Designing a minibinder for a Lewinella STAS/SEC14 domain-containing protein

The target is the STAS/SEC14 domain-containing protein from Lewinella sp. W8.

Target sequence: MIMLTILQADFRCIHYRVAGKVGSADIDLLFQTINPLYQRHGEVNLLSEVPRFRGYASLWAMIKVLRNEPTLLWKAHKYALVTDDQRLQRLFSLAARLLPRPAVKVFSLQQLNAAKNWLTSN

Starting binder sequence: DDDDDEEEILRLMADEGNEDWADEYLDRFERFVERLRKKIKEDEEEVRPVVARFAALFLLILYKLSQ

Structure prediction before any mutation:
Amino acid sequence: MIMLTILQADFRCIHYRVAGKVGSADIDLLFQTINPLYQRHGEVNLLSEVPRFRGYASLWAMIKVLRNEPTLLWKAHKYALVTDDQRLQRLFSLAARLLPRPAVKVFSLQQLNAAKNWLTSN
Amino acid sequence: DDDDDEEEILRLMADEGNEDWADEYLDRFERFVERLRKKIKEDEEEVRPVVARFAALFLLILYKLSQ
């Protein structure tokens, strides 16, 4: 079974793990977790742990990440991508260089604790 | 120029005959992003339209990488 798993969600921080192909239900679960924390705290920090990414079930699933909550990209304060996929690392690093929000940082799987420390700093 | 790189990315995606274009997509996208950063810094472009162009290409490249 391939899915997005919520590993921890407290205060303003959500740690989720993607191991396989992401479907619409996985995206719904993520937003159902994000929205209450955002409503309570006014922003969220995201740790996206991606040990194995096999894409999205459809282009609509991918667009849903960016459009289902039209201000979600601007609601996130920090976004940490934890993966060994070098192409994903490169792509998301370009977002970090261009976008004013969120603050995006990329880590390897061996740096998971560094990513957690970065998300709780400041 | 950033328009040339954007057009080339779109052309490469339309050309289904090349299976090893992922690194070229990323090379061209990086140049596109760097030129846009310069234009924003030099006050030649507003941030909002730049983010929209970036998001469109980001999604297309992400989709292509996931195939």

All structures and binding outcomes here are computed predictions, not measurements.

What happens when the binder's phenylalanine 29 changes to methionine, isoleucine 40 to proline and phenylalanine 54 to methionine? In the starting design, the first reference, Phe29 rests on the target's Leu91 and Leu94, Ile40 grazes its Leu98, and Phe54 covers its Leu94, Ala95, Leu98 and Leu99.

Result: Predicted binding is much weaker, with no reliable placement on the target. Proline may disrupt the second helix, but losing the aromatic rings could also contribute.

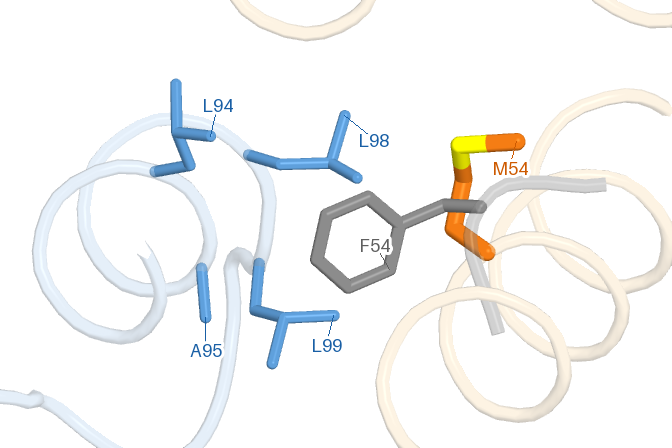
Phenylalanine 54 to methionine near the target's Leu94, Ala95, Leu98 and Leu99, with the old side chain gray, the new one orange and target residues blue. Only one of the repeated predictions is pictured each time, with dashes for its possible hydrogen bonds; a bond that most other predictions lack is treated as absent in the text.

How does leucine 59 to histidine fare? This residue of the binder's third helix touches the target's Leu66.

Result: Predicted binding is essentially unchanged, and the reference stays. His59 hydrogen-bonds to the target's Tyr56 and Glu69 and contacts its Met62, Val65 and Leu66. The cost of shielding a polar ring from water may offset these gains.

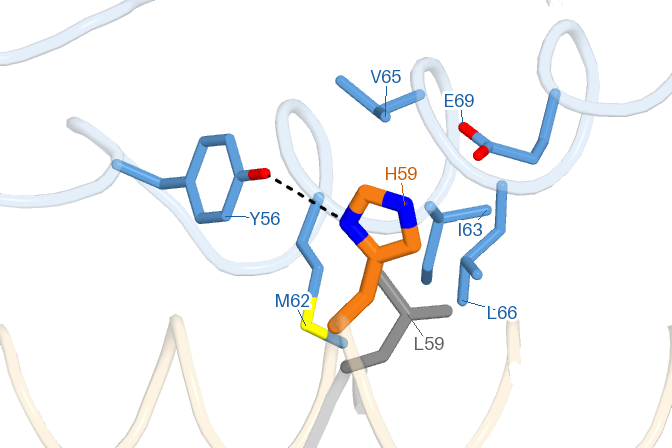
Leucine 59 to histidine among the target's Tyr56, Met62, Val65, Leu66 and Glu69.

What follows from arginine 37 to lysine, glutamate 42 to asparagine and aspartate 43 to glycine? Arg37, in the second helix, hydrogen-bonds to the backbone of the target's Arg97 and lies against its Arg97 and Leu98. The others make no lasting target contact.

Result: The predicted effect is neutral. Lys37 keeps the packing but loses the hydrogen bond and brings its positive charge near the target's Arg97, so that bond appears dispensable.

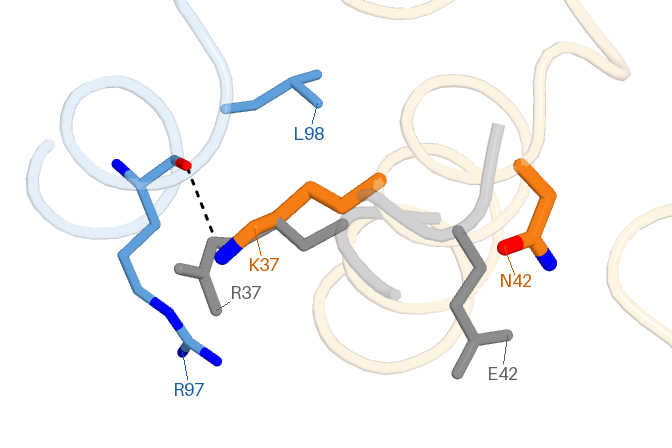
Arginine 37 to lysine and glutamate 42 to asparagine, with the target's Arg97 and Leu98.

What do aspartate 27 to tyrosine, arginine 37 to glutamate and phenylalanine 58 to isoleucine do together? Asp27 forms a salt bridge with the target's Arg90, Arg37 meets its Arg97 and Leu98, and Phe58 lies on its Leu91 and Phe92.

Result: The combination is computed to be highly unfavorable, leaving the binder's position uncertain. Losing a charge pair and a large ring could both matter.

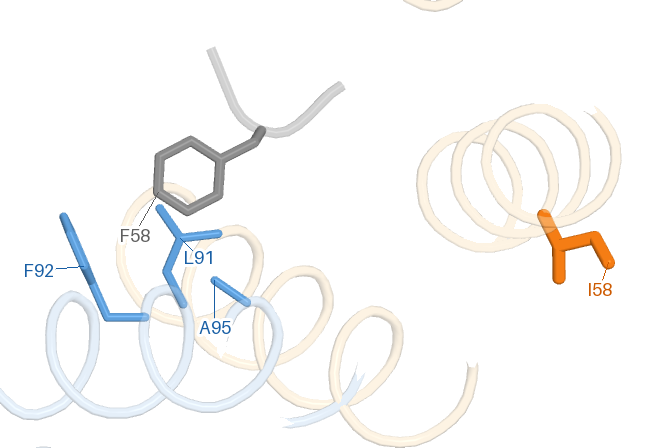
Phenylalanine 58 to isoleucine, shown in the reference pose beside the target's Leu91, Phe92 and Ala95.

How does the third helix respond to alanine 55 to leucine, leucine 59 to histidine and tyrosine 63 to aspartate? Ala55 has no consistent partner, Leu59 touches the target's Leu66, and Tyr63 meets the target's Leu59 and Met62.

Result: This variant is a better predicted binder and becomes the reference. Leu55 reaches the target's Glu69, His59 again bonds to its Tyr56 and Glu69, and Asp63 hydrogen-bonds to its Tyr56 backbone. The binder's Ser66 also bonds to the backbone of the target's Gly55. Since His59 alone was neutral, the gain probably needs one or both of the other substitutions.

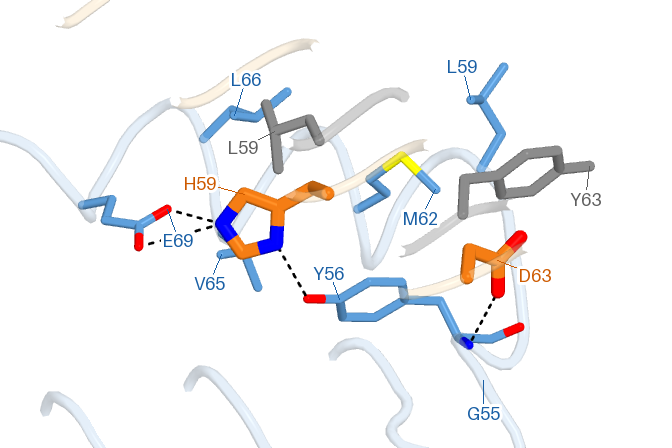
Leucine 59 to histidine and tyrosine 63 to aspartate, near the target's Gly55, Tyr56, Met62, Leu66 and Glu69.

What is the effect of leucine 65 to proline? Leu65, near the end of the third helix, leans on the target's Arg87.

Result: The predicted effect is strongly negative, and no dependable pose emerges. Proline lacks a backbone amide hydrogen and probably distorts the helix end.

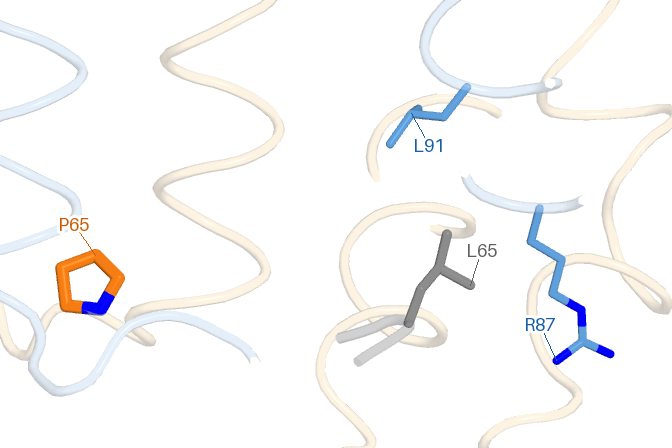
Leucine 65 to proline, shown in the reference pose beside the target's Arg87 and Leu91.

What comes of leucine 26 to glutamate, glutamate 34 to glutamine and isoleucine 40 to leucine? In the second helix, Leu26 nestles among the target's Arg87, Arg90 and Leu91, Glu34 pairs with its Arg97, and Ile40 lies at the interface's edge.

Result: Predicted binding is far weaker, without a credible docked position. A charge against the target's Leu91 is a plausible cause, though the substitutions are not separated.

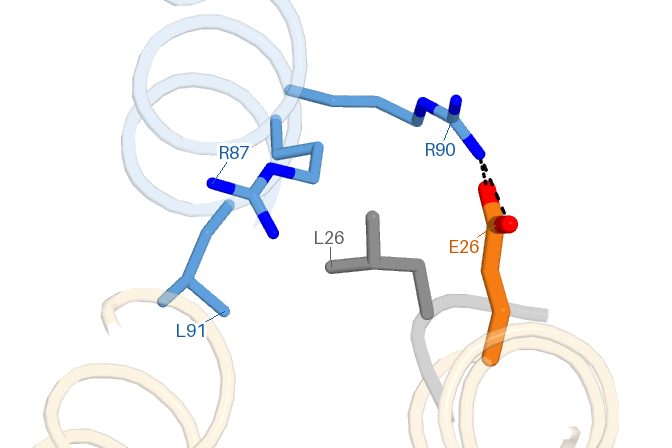
Leucine 26 to glutamate beside the target's Arg87, Arg90 and Leu91.

How does phenylalanine 58 to serine compare? The binder's ring sits against the target's Leu91 and Phe92.

Result: The variant is a much poorer predicted binder, with no well-defined pose. Small, polar serine presumably leaves this hydrophobic patch unfilled. The earlier isoleucine variant is consistent with a need for bulk here.

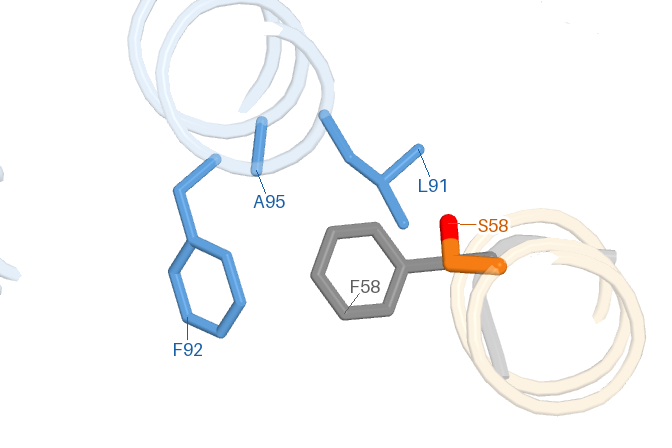
Phenylalanine 58 to serine near the target's Leu91, Phe92 and Ala95.

What does valine 51 to leucine do? Val51, in the third helix, contacts the target's Leu99.

Result: Predicted binding holds level. Leu51 meets the target's Leu73 instead, apparently trading one hydrophobic contact for another.

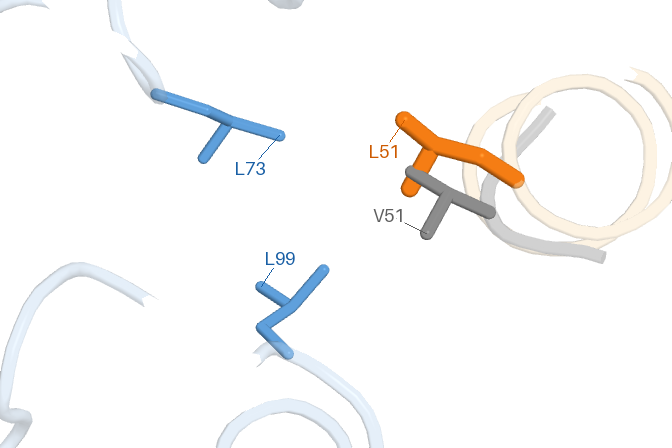
Valine 51 to leucine with the target's Leu73 and Leu99.

What about arginine 37 to lysine, valine 50 to alanine and phenylalanine 54 to tyrosine? Arg37 engages the target's Arg97 and Leu98, Val50 touches its Leu98, and Phe54 spans its Leu94, Ala95, Leu98 and Leu99.

Result: The set is computed to be neutral. Ala50 loses contact, while Tyr54 stays on the patch and hydrogen-bonds to the backbone of the target's Ala95. The binder's Val33 and Leu36 now reach the target's Leu98, perhaps compensating.

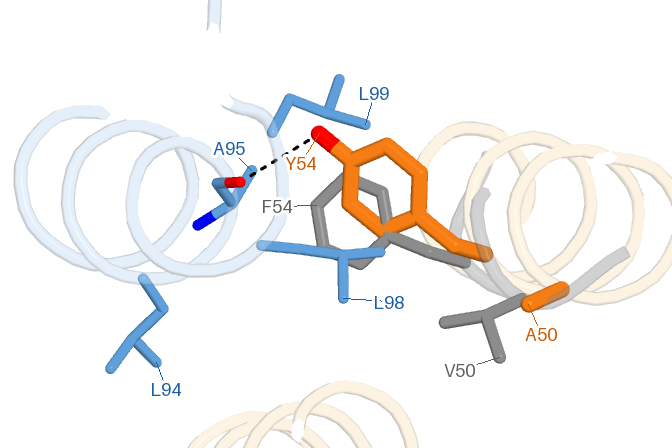
Phenylalanine 54 to tyrosine and valine 50 to alanine, by the target's Leu94, Ala95, Leu98 and Leu99.

How do phenylalanine 29 to leucine, glutamate 34 to histidine and arginine 37 to lysine affect the second helix? Phe29 covers the target's Leu91 and Leu94, Glu34 forms a salt bridge with its Arg97, and Arg37 bonds to that arginine's backbone.

Result: Predicted binding scarcely moves. Leu29 retains only the target's Leu94, His34 loses contact, and Lys37 keeps the backbone bond. Neither the ring at 29 nor the salt bridge at 34 seems essential.

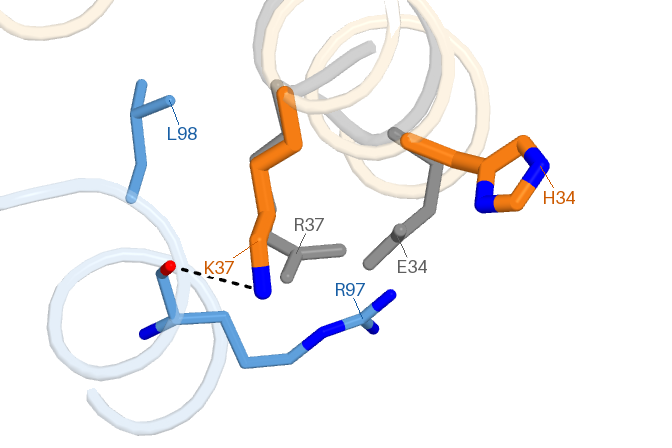
Arginine 37 to lysine and glutamate 34 to histidine, near the target's Arg97 and Leu98.

What happens with aspartate 23 to glutamate, histidine 59 to serine and leucine 62 to glutamine? Asp23 pairs with the target's Arg87, His59 bonds to its Tyr56 and Glu69, and Leu62 fits against its Phe53, Tyr56 and Leu91.

Result: The predicted effect is negative. Glu23 switches to the target's Arg90, Ser59 keeps only the bond to its Glu69, and Gln62 bonds to its Tyr56. Reduced packing at 59 and a polar amide among hydrophobic neighbors at 62 are both possible causes.

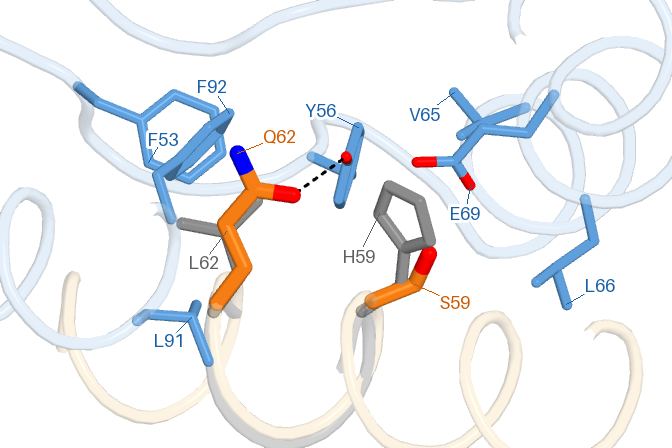
Histidine 59 to serine and leucine 62 to glutamine, with the target's Phe53, Tyr56, Glu69 and Leu91.

What follows from leucine 26 to aspartate, aspartate 63 to isoleucine and leucine 65 to glutamine? Leu26 contacts the target's Arg87, Arg90 and Leu91, Asp63 bonds to its Tyr56 backbone, and Leu65 rests on its Arg87.

Result: These substitutions are computed to be very unfavorable, and the binder finds no settled position. An acidic residue at 26 is again suspect, although the other changes may share responsibility.

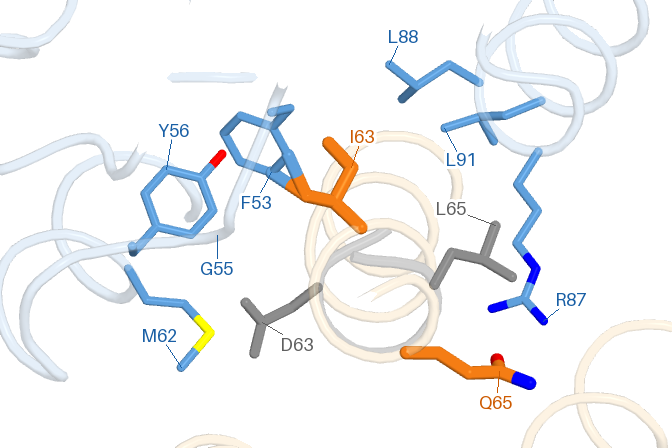
Aspartate 63 to isoleucine and leucine 65 to glutamine, near the target's Tyr56, Met62, Arg87 and Leu91.

How does phenylalanine 54 to leucine fare alone? This third-helix ring lies over the target's Leu94, Ala95, Leu98 and Leu99.

Result: Predicted binding is stronger, and the variant becomes the reference. Leu54 keeps those partners except Leu94, while the binder's Phe29 reaches the target's Ala95 and the binder's Leu36 meets its Leu98. The smaller side chain may let the second helix settle closer.

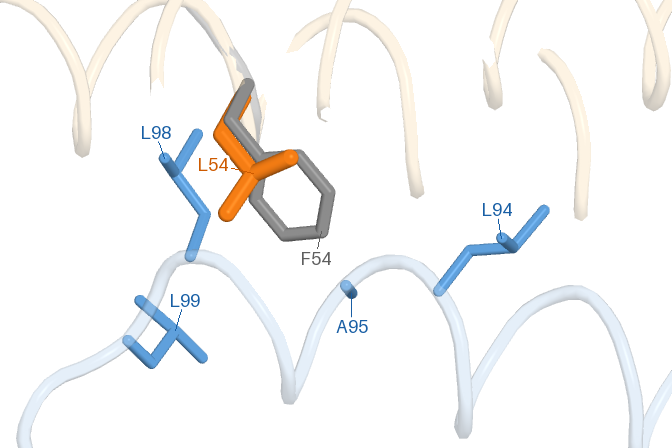
Phenylalanine 54 to leucine against the target's Leu94, Ala95, Leu98 and Leu99.

What does leucine 65 to methionine do? Leu65 still lies along the target's Arg87.

Result: The predicted effect is negligible, so leucine stays. Met65 makes the same contact, suggesting that either helix-friendly hydrophobic side chain serves.

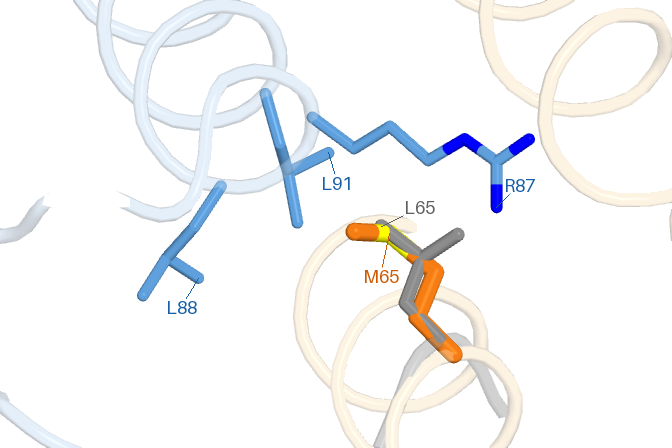
Leucine 65 to methionine beside the target's Arg87, Leu88 and Leu91.

What comes of histidine 59 to phenylalanine, leucine 62 to alanine and aspartate 63 to glycine? His59 bonds to the target's Tyr56 and Glu69, Leu62 sits by its Phe53 and Leu91, and Asp63 bonds to its Tyr56 backbone.

Result: This is a far poorer predicted binder. Phe59 touches the target's Tyr56 and Leu66 but loses its Glu69, while Ala62 and Gly63 only skim the surface. Lost packing and polar contacts probably combine, and glycine may loosen the helix.

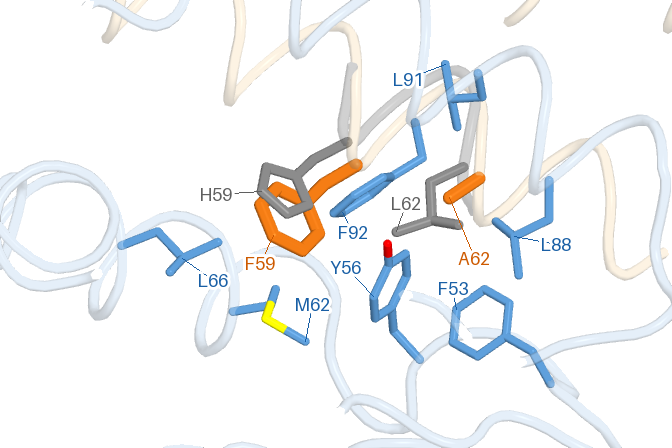
Histidine 59 to phenylalanine and leucine 62 to alanine, among the target's Phe53, Tyr56, Leu66 and Leu91.

What is the effect of aspartate 4 to glutamate, tryptophan 21 to lysine and valine 47 to arginine? Asp4, in the first helix, and Trp21, in a loop, have no regular target contact. Val47, in the third helix, brushes the target's Pro100.

Result: The predicted effect is positive, making this the reference. Glu4 and Lys21 stay off the target, and Arg47 only grazes its Leu98 and Pro100. Elsewhere, the binder's Ile40 and Leu60 meet the target's Leu98 and Met62, respectively, and Leu65 gains a backbone hydrogen bond with the target's Arg87. The binder's Asp23 loses its salt bridge and Arg37 its hydrogen bond. These shifts do not clearly explain the gain.

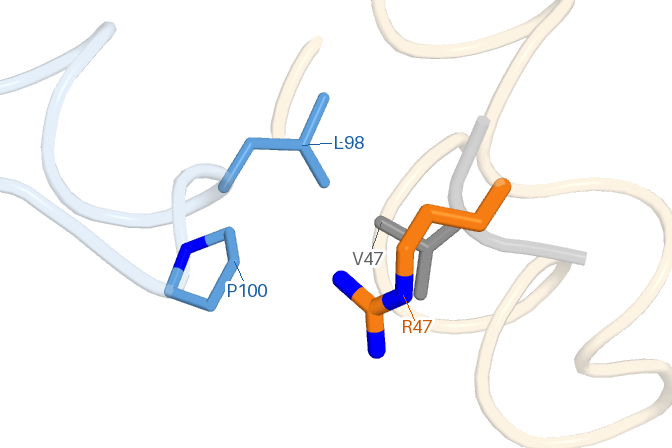
Valine 47 to arginine near the target's Leu98 and Pro100.

This last variant is the best overall, a far better predicted binder than the start, with a confidently modelled interface. It carries Glu4, Lys21, Arg47, Leu54, Leu55, His59 and Asp63.

Final binder sequence: DDDEDEEEILRLMADEGNEDKADEYLDRFERFVERLRKKIKEDEEERRPVVARLLALFHLILDKLSQ

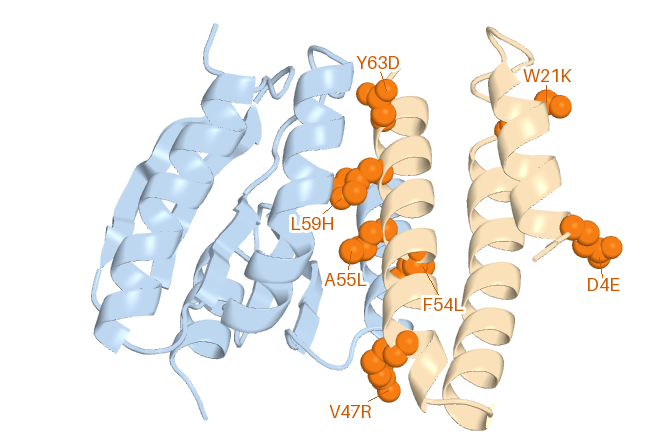
The final complex, with the target pale blue, the binder pale orange and side chains that differ from the start as orange spheres.

The predictions favor hydrophobic coverage of the target's Leu91, Phe92, Leu94, Ala95, Leu98 and Leu99. On the binder, that means leucine at 26, phenylalanine or leucine at 29, leucine in preference to phenylalanine at 54, and a large ring at 58. Leu62 extends this surface to the target's Phe53, and leucine or methionine at 65 suits its Arg87.

Around that core, the favored design sets Asp27, Glu30 and Glu34 against the target's Arg90 and Arg97, though the salt bridge at 34 appears optional. It uses Leu55, His59 and Asp63 together to engage the target's Glu69, Met62 and Tyr56. The predictions argue against serine at 58 and proline at 65. Less certainly, because these came with other substitutions, they disfavor acids at 26, proline at 40, and small or polar residues at 62.